A binder for this site on an Actinomycetota RimJ/RimL family protein N-acetyltransferase faces a mixed chemical problem. Aromatic and aliphatic surfaces lie among acidic and basic side chains and exposed backbone groups, so covering the nonpolar patches risks burying polar atoms without partners. The starting minibinder has 63 residues, arranged as two helices and a C-terminal tail. All structures and outcomes described here come from computational prediction rather than measurement.

Target sequence: MTTFAHKPVIEGDRTVLRPIVAADAESMFADLADEEGMRLTGSQGTFDRPTIEAWTASRGDTDDRLDLAVTDPVDGSWLGEVVINEVDPDNRSCNFRIALSAHARNRGVGTEATRLLVDYVFEEIEPAVNRISLGVYTFNPRAIAVYERVGFVREGVLRQTLRWDGAFVDEVVMAMLRSDWETGRR

Starting binder sequence: SRAEEFRAIFEIYMELQEILKELRAEGDPENAEAIKILRKMLNILDRRLWRLRYAGSAEARSN

The predicted pose of the binder on its target:
Amino acid sequence: MTTFAHKPVIEGDRTVLRPIVAADAESMFADLADEEGMRLTGSQGTFDRPTIEAWTASRGDTDDRLDLAVTDPVDGSWLGEVVINEVDPDNRSCNFRIALSAHARNRGVGTEATRLLVDYVFEEIEPAVNRISLGVYTFNPRAIAVYERVGFVREGVLRQTLRWDGAFVDEVVMAMLRSDWETGRR
Amino acid sequence: SRAEEFRAIFEIYMELQEILKELRAEGDPENAEAIKILRKMLNILDRRLWRLRYAGSAEARSN
Repeated sequence: MTTFAHKPVIEGDRTVLRPIVAADAESMFADLADEEGMRLTGSQGTFDRPTIEAWTASRGDTDDRLDLAVTDPVDGSWLGEVVINEVDPDNRSCNFRIALSAHARNRGVGTEATRLLVDYVFEEIEPAVNRISLGVYTFNPRAIAVYERVGFVREGVLRQTLRWDGAFVDEVVMAMLRSDWETGRR
Repeated sequence: SRAEEFRAIFEIYMELQEILKELRAEGDPENAEAIKILRKMLNILDRRLWRLRYAGSAEARSN
């Protein structure tokens, strides 16, 4: 309980993970506004700023999940977010999520941010986490490759869990066990 | 719209989270099942909130 309540700063070479704060709303809003335009839904899909402000302001007050900003280590600018959620203390498991701004992609930031948070969870969270899992849509093969590089193992395919742009999309389930993580470190 | 749905679901999510905080603060073992149910509900809403922001986008790399 209290261990997820602690929001760490985790320093890497290509990124610093830090607690999301209310001031991050401007950066998140800007990213979501750009993404909206790319999907050509702009006239009906613009997120409102006060809702994004409320979201970012509440992330530091959770005790059953962890939401961190992915930031540039030189100027501190917002590059995206990483999340541990769906925490199940009885089964010692949780889910991992990441979203990166367009300008943060293809710079090794995603691989490092994933590795930093995975290491933090296995090393620092109490009670000890045994399993970190994720789902990733098949239209995102680069993300699947990143997760395999970090050490996640494909476990299966959930068929047609998303309807997107007139087509059905599959979701790959991947996971890393504590034993996988321990082996990869040695 | 996605934004209108996000706002509506976010409001429900925050109300349920407040109820969960109150039940946890009470520390009453009789609330254990209600706490479990609330956590499941929050997980479902959280997944929808993520999809509303990121589904089908290059920004969202996992769910």

## Variant 1: N43I/E59K

Binder N43, in helix 2, rests against target E86. In the tail, E59 contacts target E35, L100, S101 and R105 and shares a backbone hydrogen bond with L100. Mutating both is predicted to be severely damaging. The variant cannot be placed reliably on the target, so contacts cannot show whether the added hydrophobic group or the charge reversal is responsible.

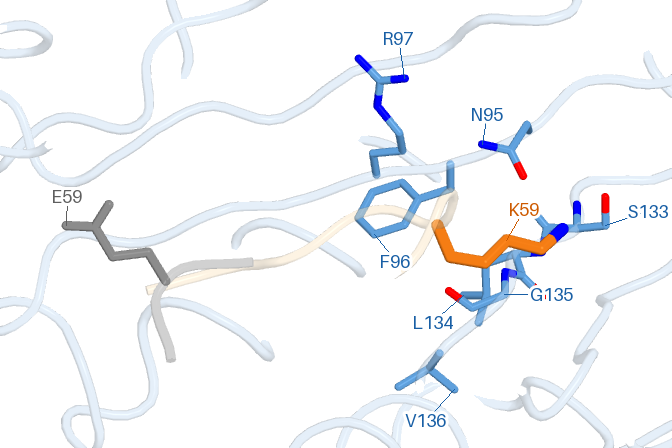
E59K is shown with target F96, R97 and G135, with the old side chain gray, the new one orange and target residues blue. Throughout, dashed lines are the polar contacts of just the one model drawn; the text follows the consensus of the predictions, so the two can differ.

## Variant 2: Y13F/D46A

Y13 in helix 1 only grazes target R59 and R65, whereas D46 in helix 2 forms salt bridges with target R65 and R97 and a hydrogen bond with N85. The pair is expected to reduce affinity sharply. No dependable binding mode emerges. Removing a carboxylate from between two arginines is the likelier cause, although it is not tested alone.

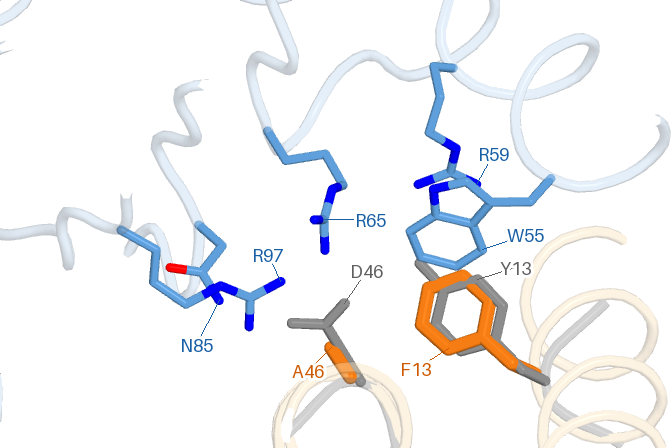
D46A and Y13F are shown with target W55, R59, R65, N85 and R97.

## Variant 3: W50Y/E59Q

W50 in helix 2 lies across target E81, R97, I98 and A99, while E59 holds the tail near target L100 and R105. This combination is predicted to be strongly damaging. Y50 retains only target R97, Q59 has no stable partner, and binder R61 loses its backbone bond to target I98. The smaller ring may cover the strand less well, but the tail mutation could also contribute.

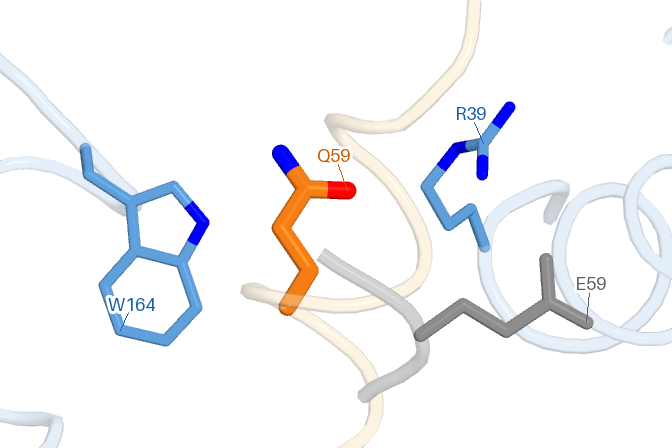
E59Q is shown with target R39 and W164.

## Variant 4: A3L/K21R

Both mutations enlarge side chains in helix 1, where A3 sits against target F47 and K21 brushes target D61. The variant is expected to reduce affinity greatly. L3 now touches target F47 and D48, R21 reaches target D63, and binder R2 loses its salt bridge to target E36. Extra bulk may disturb the seating of the helix, though the contacts do not clearly explain so large a penalty.

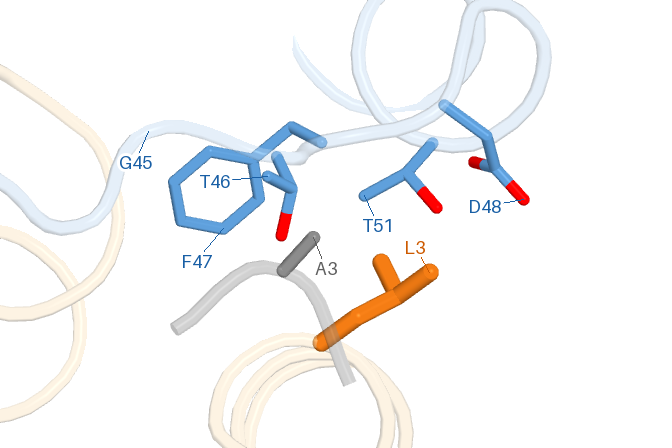
A3L is shown with target T46, F47, D48 and T51.

## Variant 5: N43F/R47N

N43 and R47, a turn apart in helix 2, both meet target E86, the arginine through a salt bridge. Their replacement is predicted to be damaging. F43 still lies against E86, while N47 hydrogen-bonds to target R97 instead. A phenyl ring may be a poor neighbor for the carboxylate, but its effect is confounded with the loss of the ion pair.

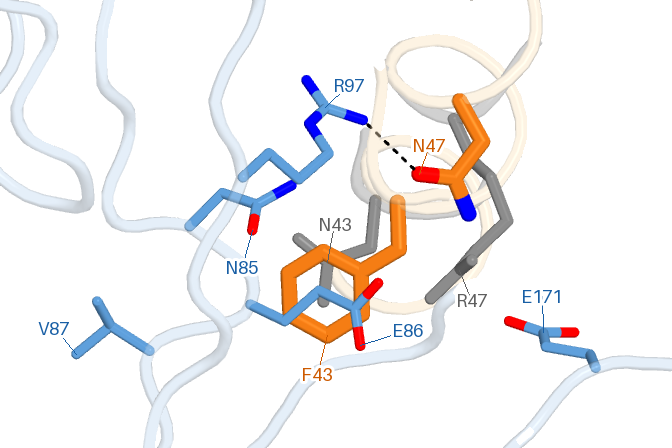
R47N and N43F are shown with target N85, E86 and R97.

## Variant 6: F6M/R47S

F6 in helix 1 covers target F47 and T51, and binder R47 pairs with target E86. These mutations are predicted to be tolerated, leaving the starting design as the current lead. M6 keeps both partners, whereas S47 only skims target R97. Salt bridges from binder R2 to target E36 and from binder R53 to target E81 also disappear, suggesting that neither these nor the E86 bridge is indispensable.

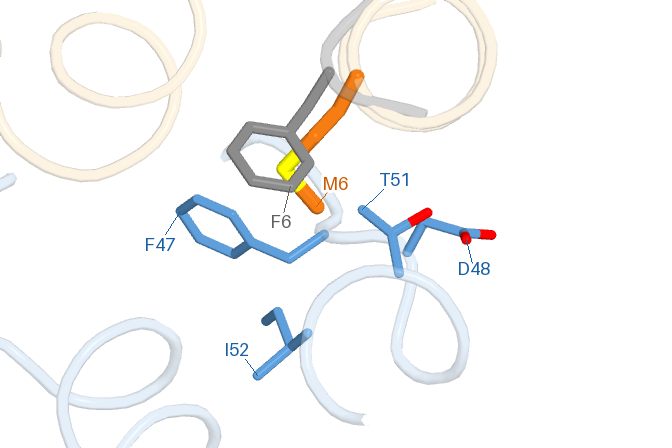
F6M is shown with target F47, D48, T51 and I52.

## Variant 7: Q17R/D46E

Q17 in helix 1 lightly touches target T62, and D46 engages target R65, N85 and R97. The prediction for this pair is a large reduction in affinity. E46 preserves all those polar links, while R17 gains a salt bridge to target D64 but approaches the positive target R59. Repulsion there, or strain in fitting the longer acid, could account for the result.

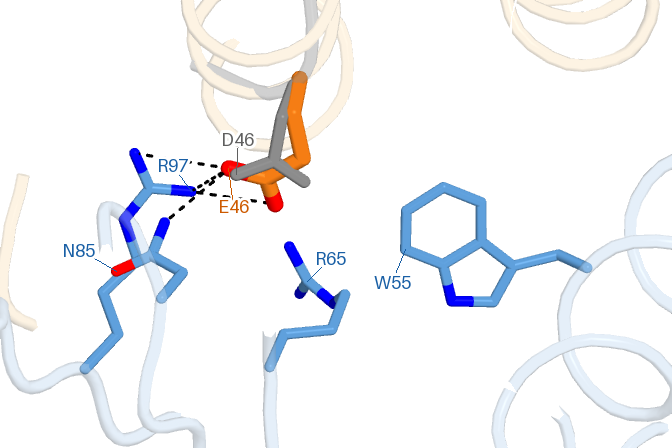
D46E is shown with target W55, R65, N85 and R97.

## Variant 8: F10M/N63H

F10 in helix 1 packs against target T51, A54 and W55. The terminal N63 hydrogen-bonds to target E171 and, through its backbone, to N95 and G135. This variant is expected to enhance affinity and becomes the current lead. M10 keeps the same partners. H63 preserves the earlier bonds, adds another to the G135 backbone, and lies against target G135, V136, Y137 and E171. A closer terminal fit is a plausible explanation, although methionine's flexibility may help too.

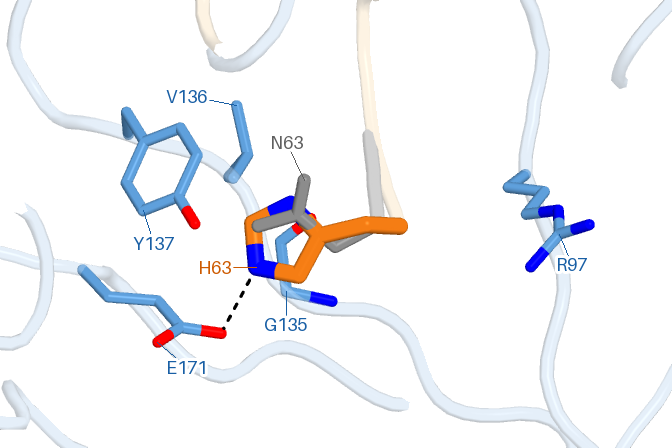
N63H is shown with target G135, V136, Y137 and E171.

## Variant 9: L20V/A60S

L20 in helix 1 makes marginal contact with target D64, and the backbone of tail residue A60 bonds to target N140. Predicted affinity is essentially unchanged, and neither mutation is carried forward. V20 has no persistent contact, while S60 sits loosely near target I98, A99 and N140. The lost interactions may be minor, or offset by a new salt bridge from binder R39 to target D63.

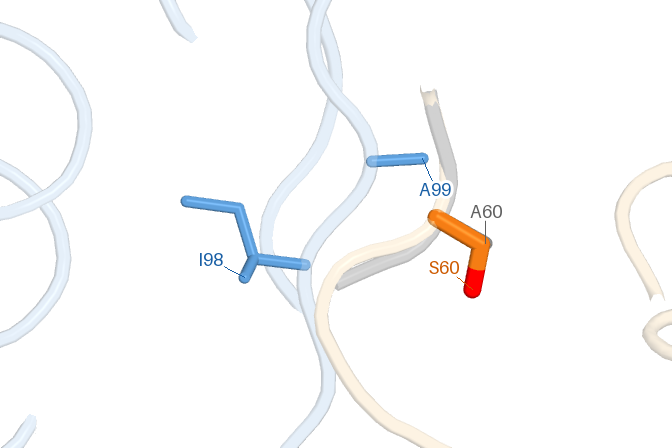
A60S is shown with target I98 and A99.

## Variant 10: A3G/R61F

In the current lead, A3 only brushes the target loop from G45 to D48. Tail residue R61 lies against target I98, L100 and A143, with backbone bonds to I98 and Y147. The pair is predicted to be advantageous, and both mutations join the current lead. G3 remains in light contact with the loop, and F61 shows clear packing only against L100. Phenylalanine may suit these nonpolar surroundings better than a charged side chain, but the contacts alone do not explain the gain, and glycine may contribute.

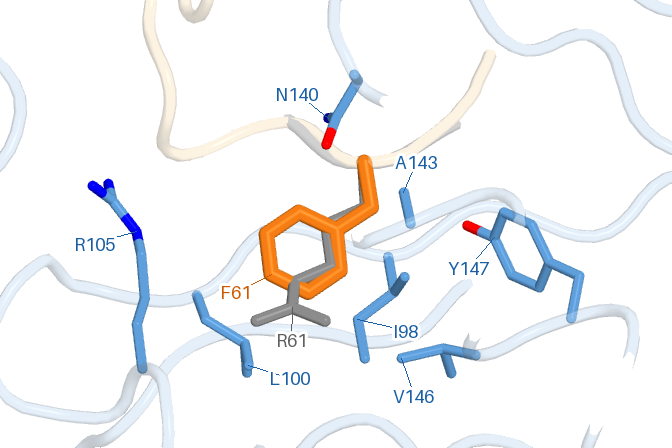
R61F is shown with target I98, L100, A143 and Y147.

## Variant 11: R2Y/H63Y

Tyrosine is introduced at both ends of the binder. R2 rests on target L40 and F47, while H63 engages target N95, G135, Y137 and E171. The result is predicted to be highly damaging. Y2 finds no steady partner, and Y63 relocates to target G110, R142 and V146. The larger ring probably fits the original terminal site poorly, though losses at position 2 may also matter.

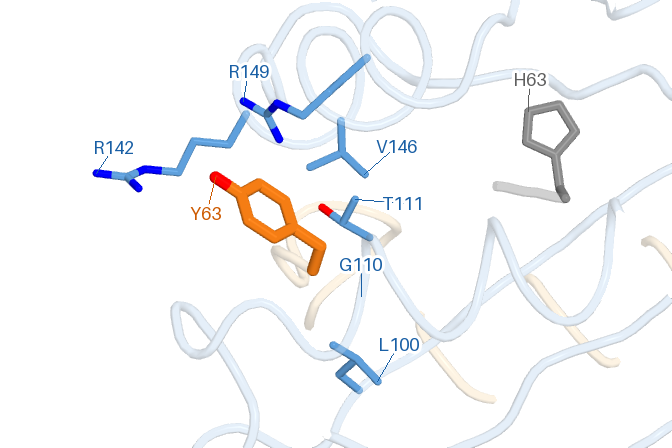
H63Y is shown with target G110, R142 and V146.

## Variant 12: R2L/L52Y

R2 contacts target L40 and F47, and L52 in helix 2 just reaches the same phenylalanine. Together, the mutations are expected to reduce affinity substantially. L2 moves to target S43 and Q44, and Y52 makes only glancing contacts. Binder F6 loses target T51 and W55, and binder R53 loses target F47, which suggests that the disturbance spreads across the neighboring nonpolar patch.

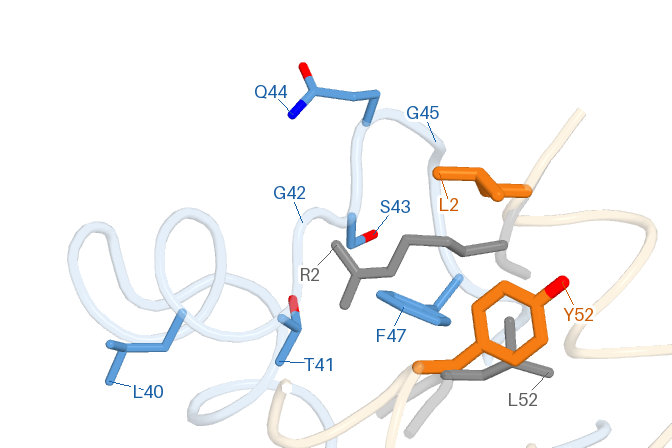
R2L and L52Y are shown with target L40, S43, Q44 and F47.

## Variant 13: R24H/H63S

R24, late in helix 1, forms a salt bridge with target D63, and binder H63 occupies the site beside target G135, Y137 and E171. Replacing both is expected to enhance affinity, making this variant the current lead. H24 hydrogen-bonds to target D63 and also touches M1. S63 keeps the bonds to target G135 and E171, and its backbone bonds to R97. Binder Q17 and L20 gain contacts with target R59, T62 and D64. Helix 1 may therefore sit more closely, while serine appears sufficient for the terminal polar network.

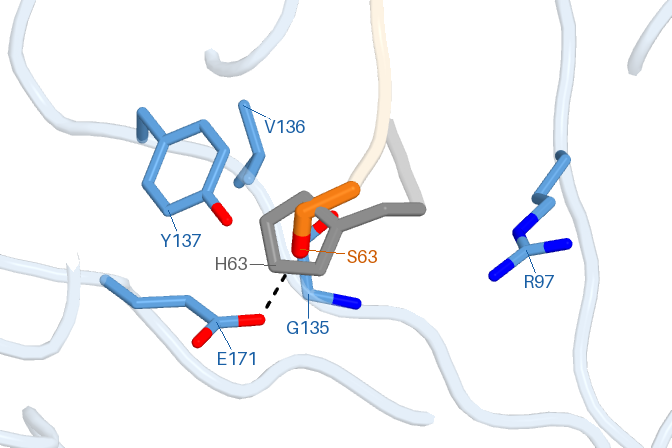
H63S is shown with target R97, G135, Y137 and E171.

## Variant 14: R53H/E59Y

R53 in helix 2 lies against target L32 and F47 and pairs with E81. Binder E59 bonds to the target backbone from L100 to A102 and forms a salt bridge with R105. This double mutation is predicted to be severely damaging. The binder shifts, both new side chains make only faint contacts, and binder F6 leaves target W55. Histidine may lack the reach needed at position 53, although the effect of tyrosine cannot be separated.

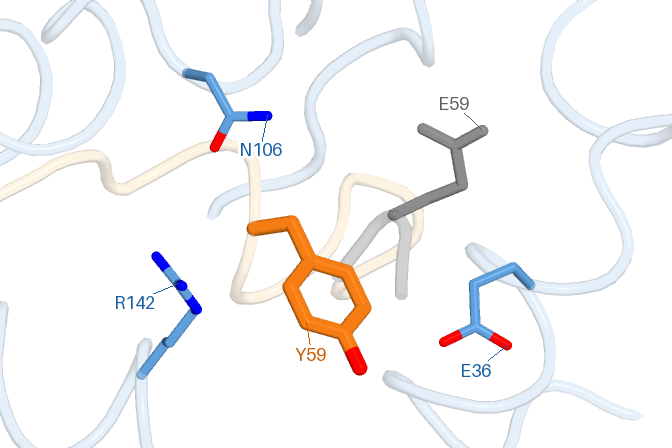
E59Y is shown with target E36, N106 and R142.

## Variant 15: R53N/S57R

R53, which spans target L32, F47 and E81, now changes along with S57, a tail residue hydrogen-bonded to target E35. A steep reduction in affinity is expected. The binder again moves, with N53 retaining only target L32 and R57 scarcely reaching target E35 and N140. The recurrence suggests that arginine's length at position 53 helps set the binding orientation, though bulk at position 57 could also interfere.

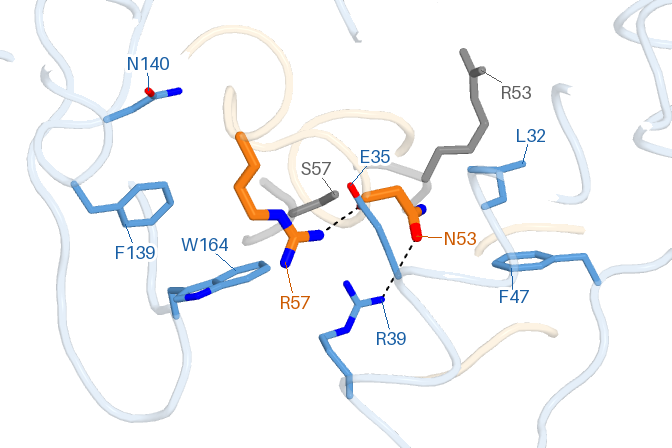
R53N and S57R are shown with target L32, E35, F47 and N140.

## Variant 16: S1A/A58G

The N-terminal S1 touches target T46, and A58 in the tail bonds through its backbone to target R105. Trimming both is predicted to be tolerated, and the current lead is unchanged. A1 loses steady contact, while G58 keeps the R105 bond, as is reasonable for an interaction that needs no side chain. Binder S57 loses its bond to target E35 with little apparent cost.

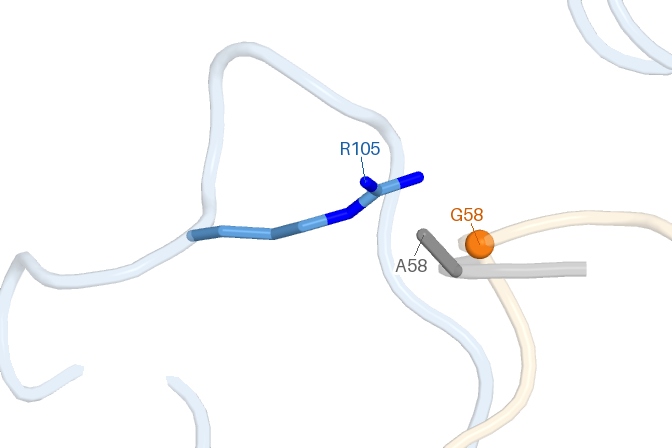
A58G is shown with target R105.

## Variant 17: M10I/D46V

M10 covers target T51, A54 and W55, while D46 links target R65, N85 and R97. Introducing these beta-branched residues is predicted to be very damaging. The complex is too uncertain for contacts to be assigned. As with D46A, loss of the acid is a likely cause, perhaps compounded by the lower helix propensity of the replacements.

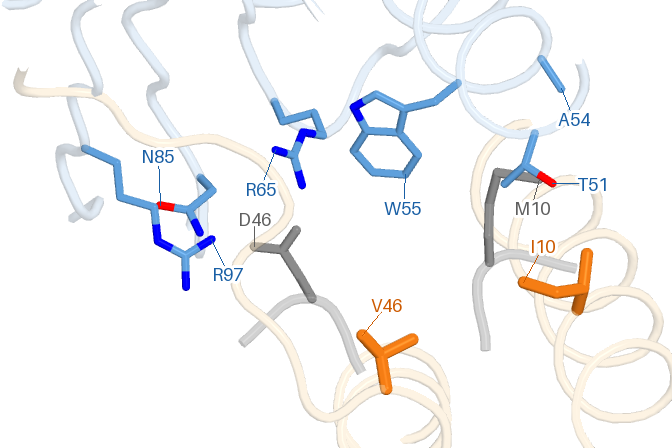
D46V and M10I are shown with target T51, W55, R65, N85 and R97.

## Variant 18: A25T/E59W

A25 in helix 1 is in slight contact with target M1. E59 engages target L100 to A102 and R105, but also lies near the acidic D31 and E35. The mutations are predicted to be tolerated and are not retained. T25 has no lasting contact, while W59 keeps the backbone bond to target L100 and lies against A102 and R105. New packing and relief of charge repulsion may compensate for the lost salt bridge.

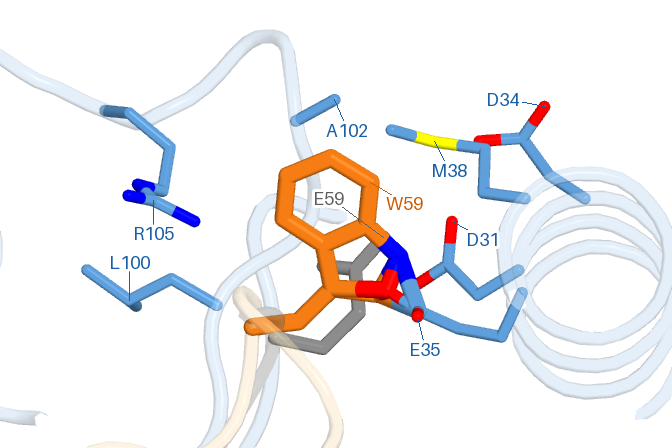
E59W is shown with target D31, E35, L100, A102 and R105.

## The resulting design and the target's preferences

The best design overall is variant 13, which carries A3G/F10M/R24H/R61F/N63S relative to the start. Together these mutations are predicted to be strongly advantageous, and the interface is modelled with confidence.

Final binder sequence: SRGEEFRAIMEIYMELQEILKELHAEGDPENAEAIKILRKMLNILDRRLWRLRYAGSAEAFSS

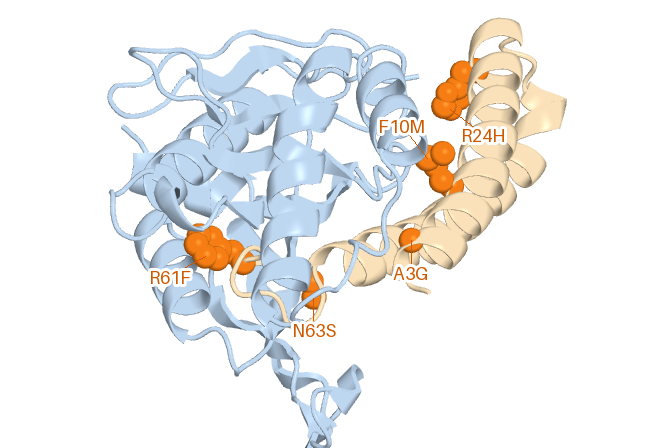
The whole final complex is shown with the target pale blue, the binder pale orange and side chains that differ from the start as orange spheres.

Because mutations come in pairs, preferences at single positions remain inferences. In helix 2, the predictions favor aspartate at 46 between target R65 and R97, tryptophan at 50 over target R97 to A99, and arginine at 53 reaching target L32, F47 and E81. Every variant that alters one of these is predicted to be strongly damaging, even the one carrying the conservative D46E. Position 47 accepts serine, whereas neither variant with a hydrophobic residue at 43 fares well.

In helix 1, the predictions favor phenylalanine or methionine at 6 and 10 against the target patch around F47, T51 and W55, and a hydrogen-bonding residue such as histidine at 24 beside target D63. They also favor keeping arginine at 2 and a small residue at 3.

In the tail, the favored design makes backbone hydrogen bonds to target I98, L100 and G135, places phenylalanine at 61 among nonpolar residues, and ends in serine or histidine bonded to target E171. Position 59 accepts glutamate or tryptophan, both of which preserve the L100 backbone bond. The predictions argue against tyrosine at the C terminus, a smaller ring at 50, a shorter side chain at 53 and, most clearly, removal of the negative charge at 46.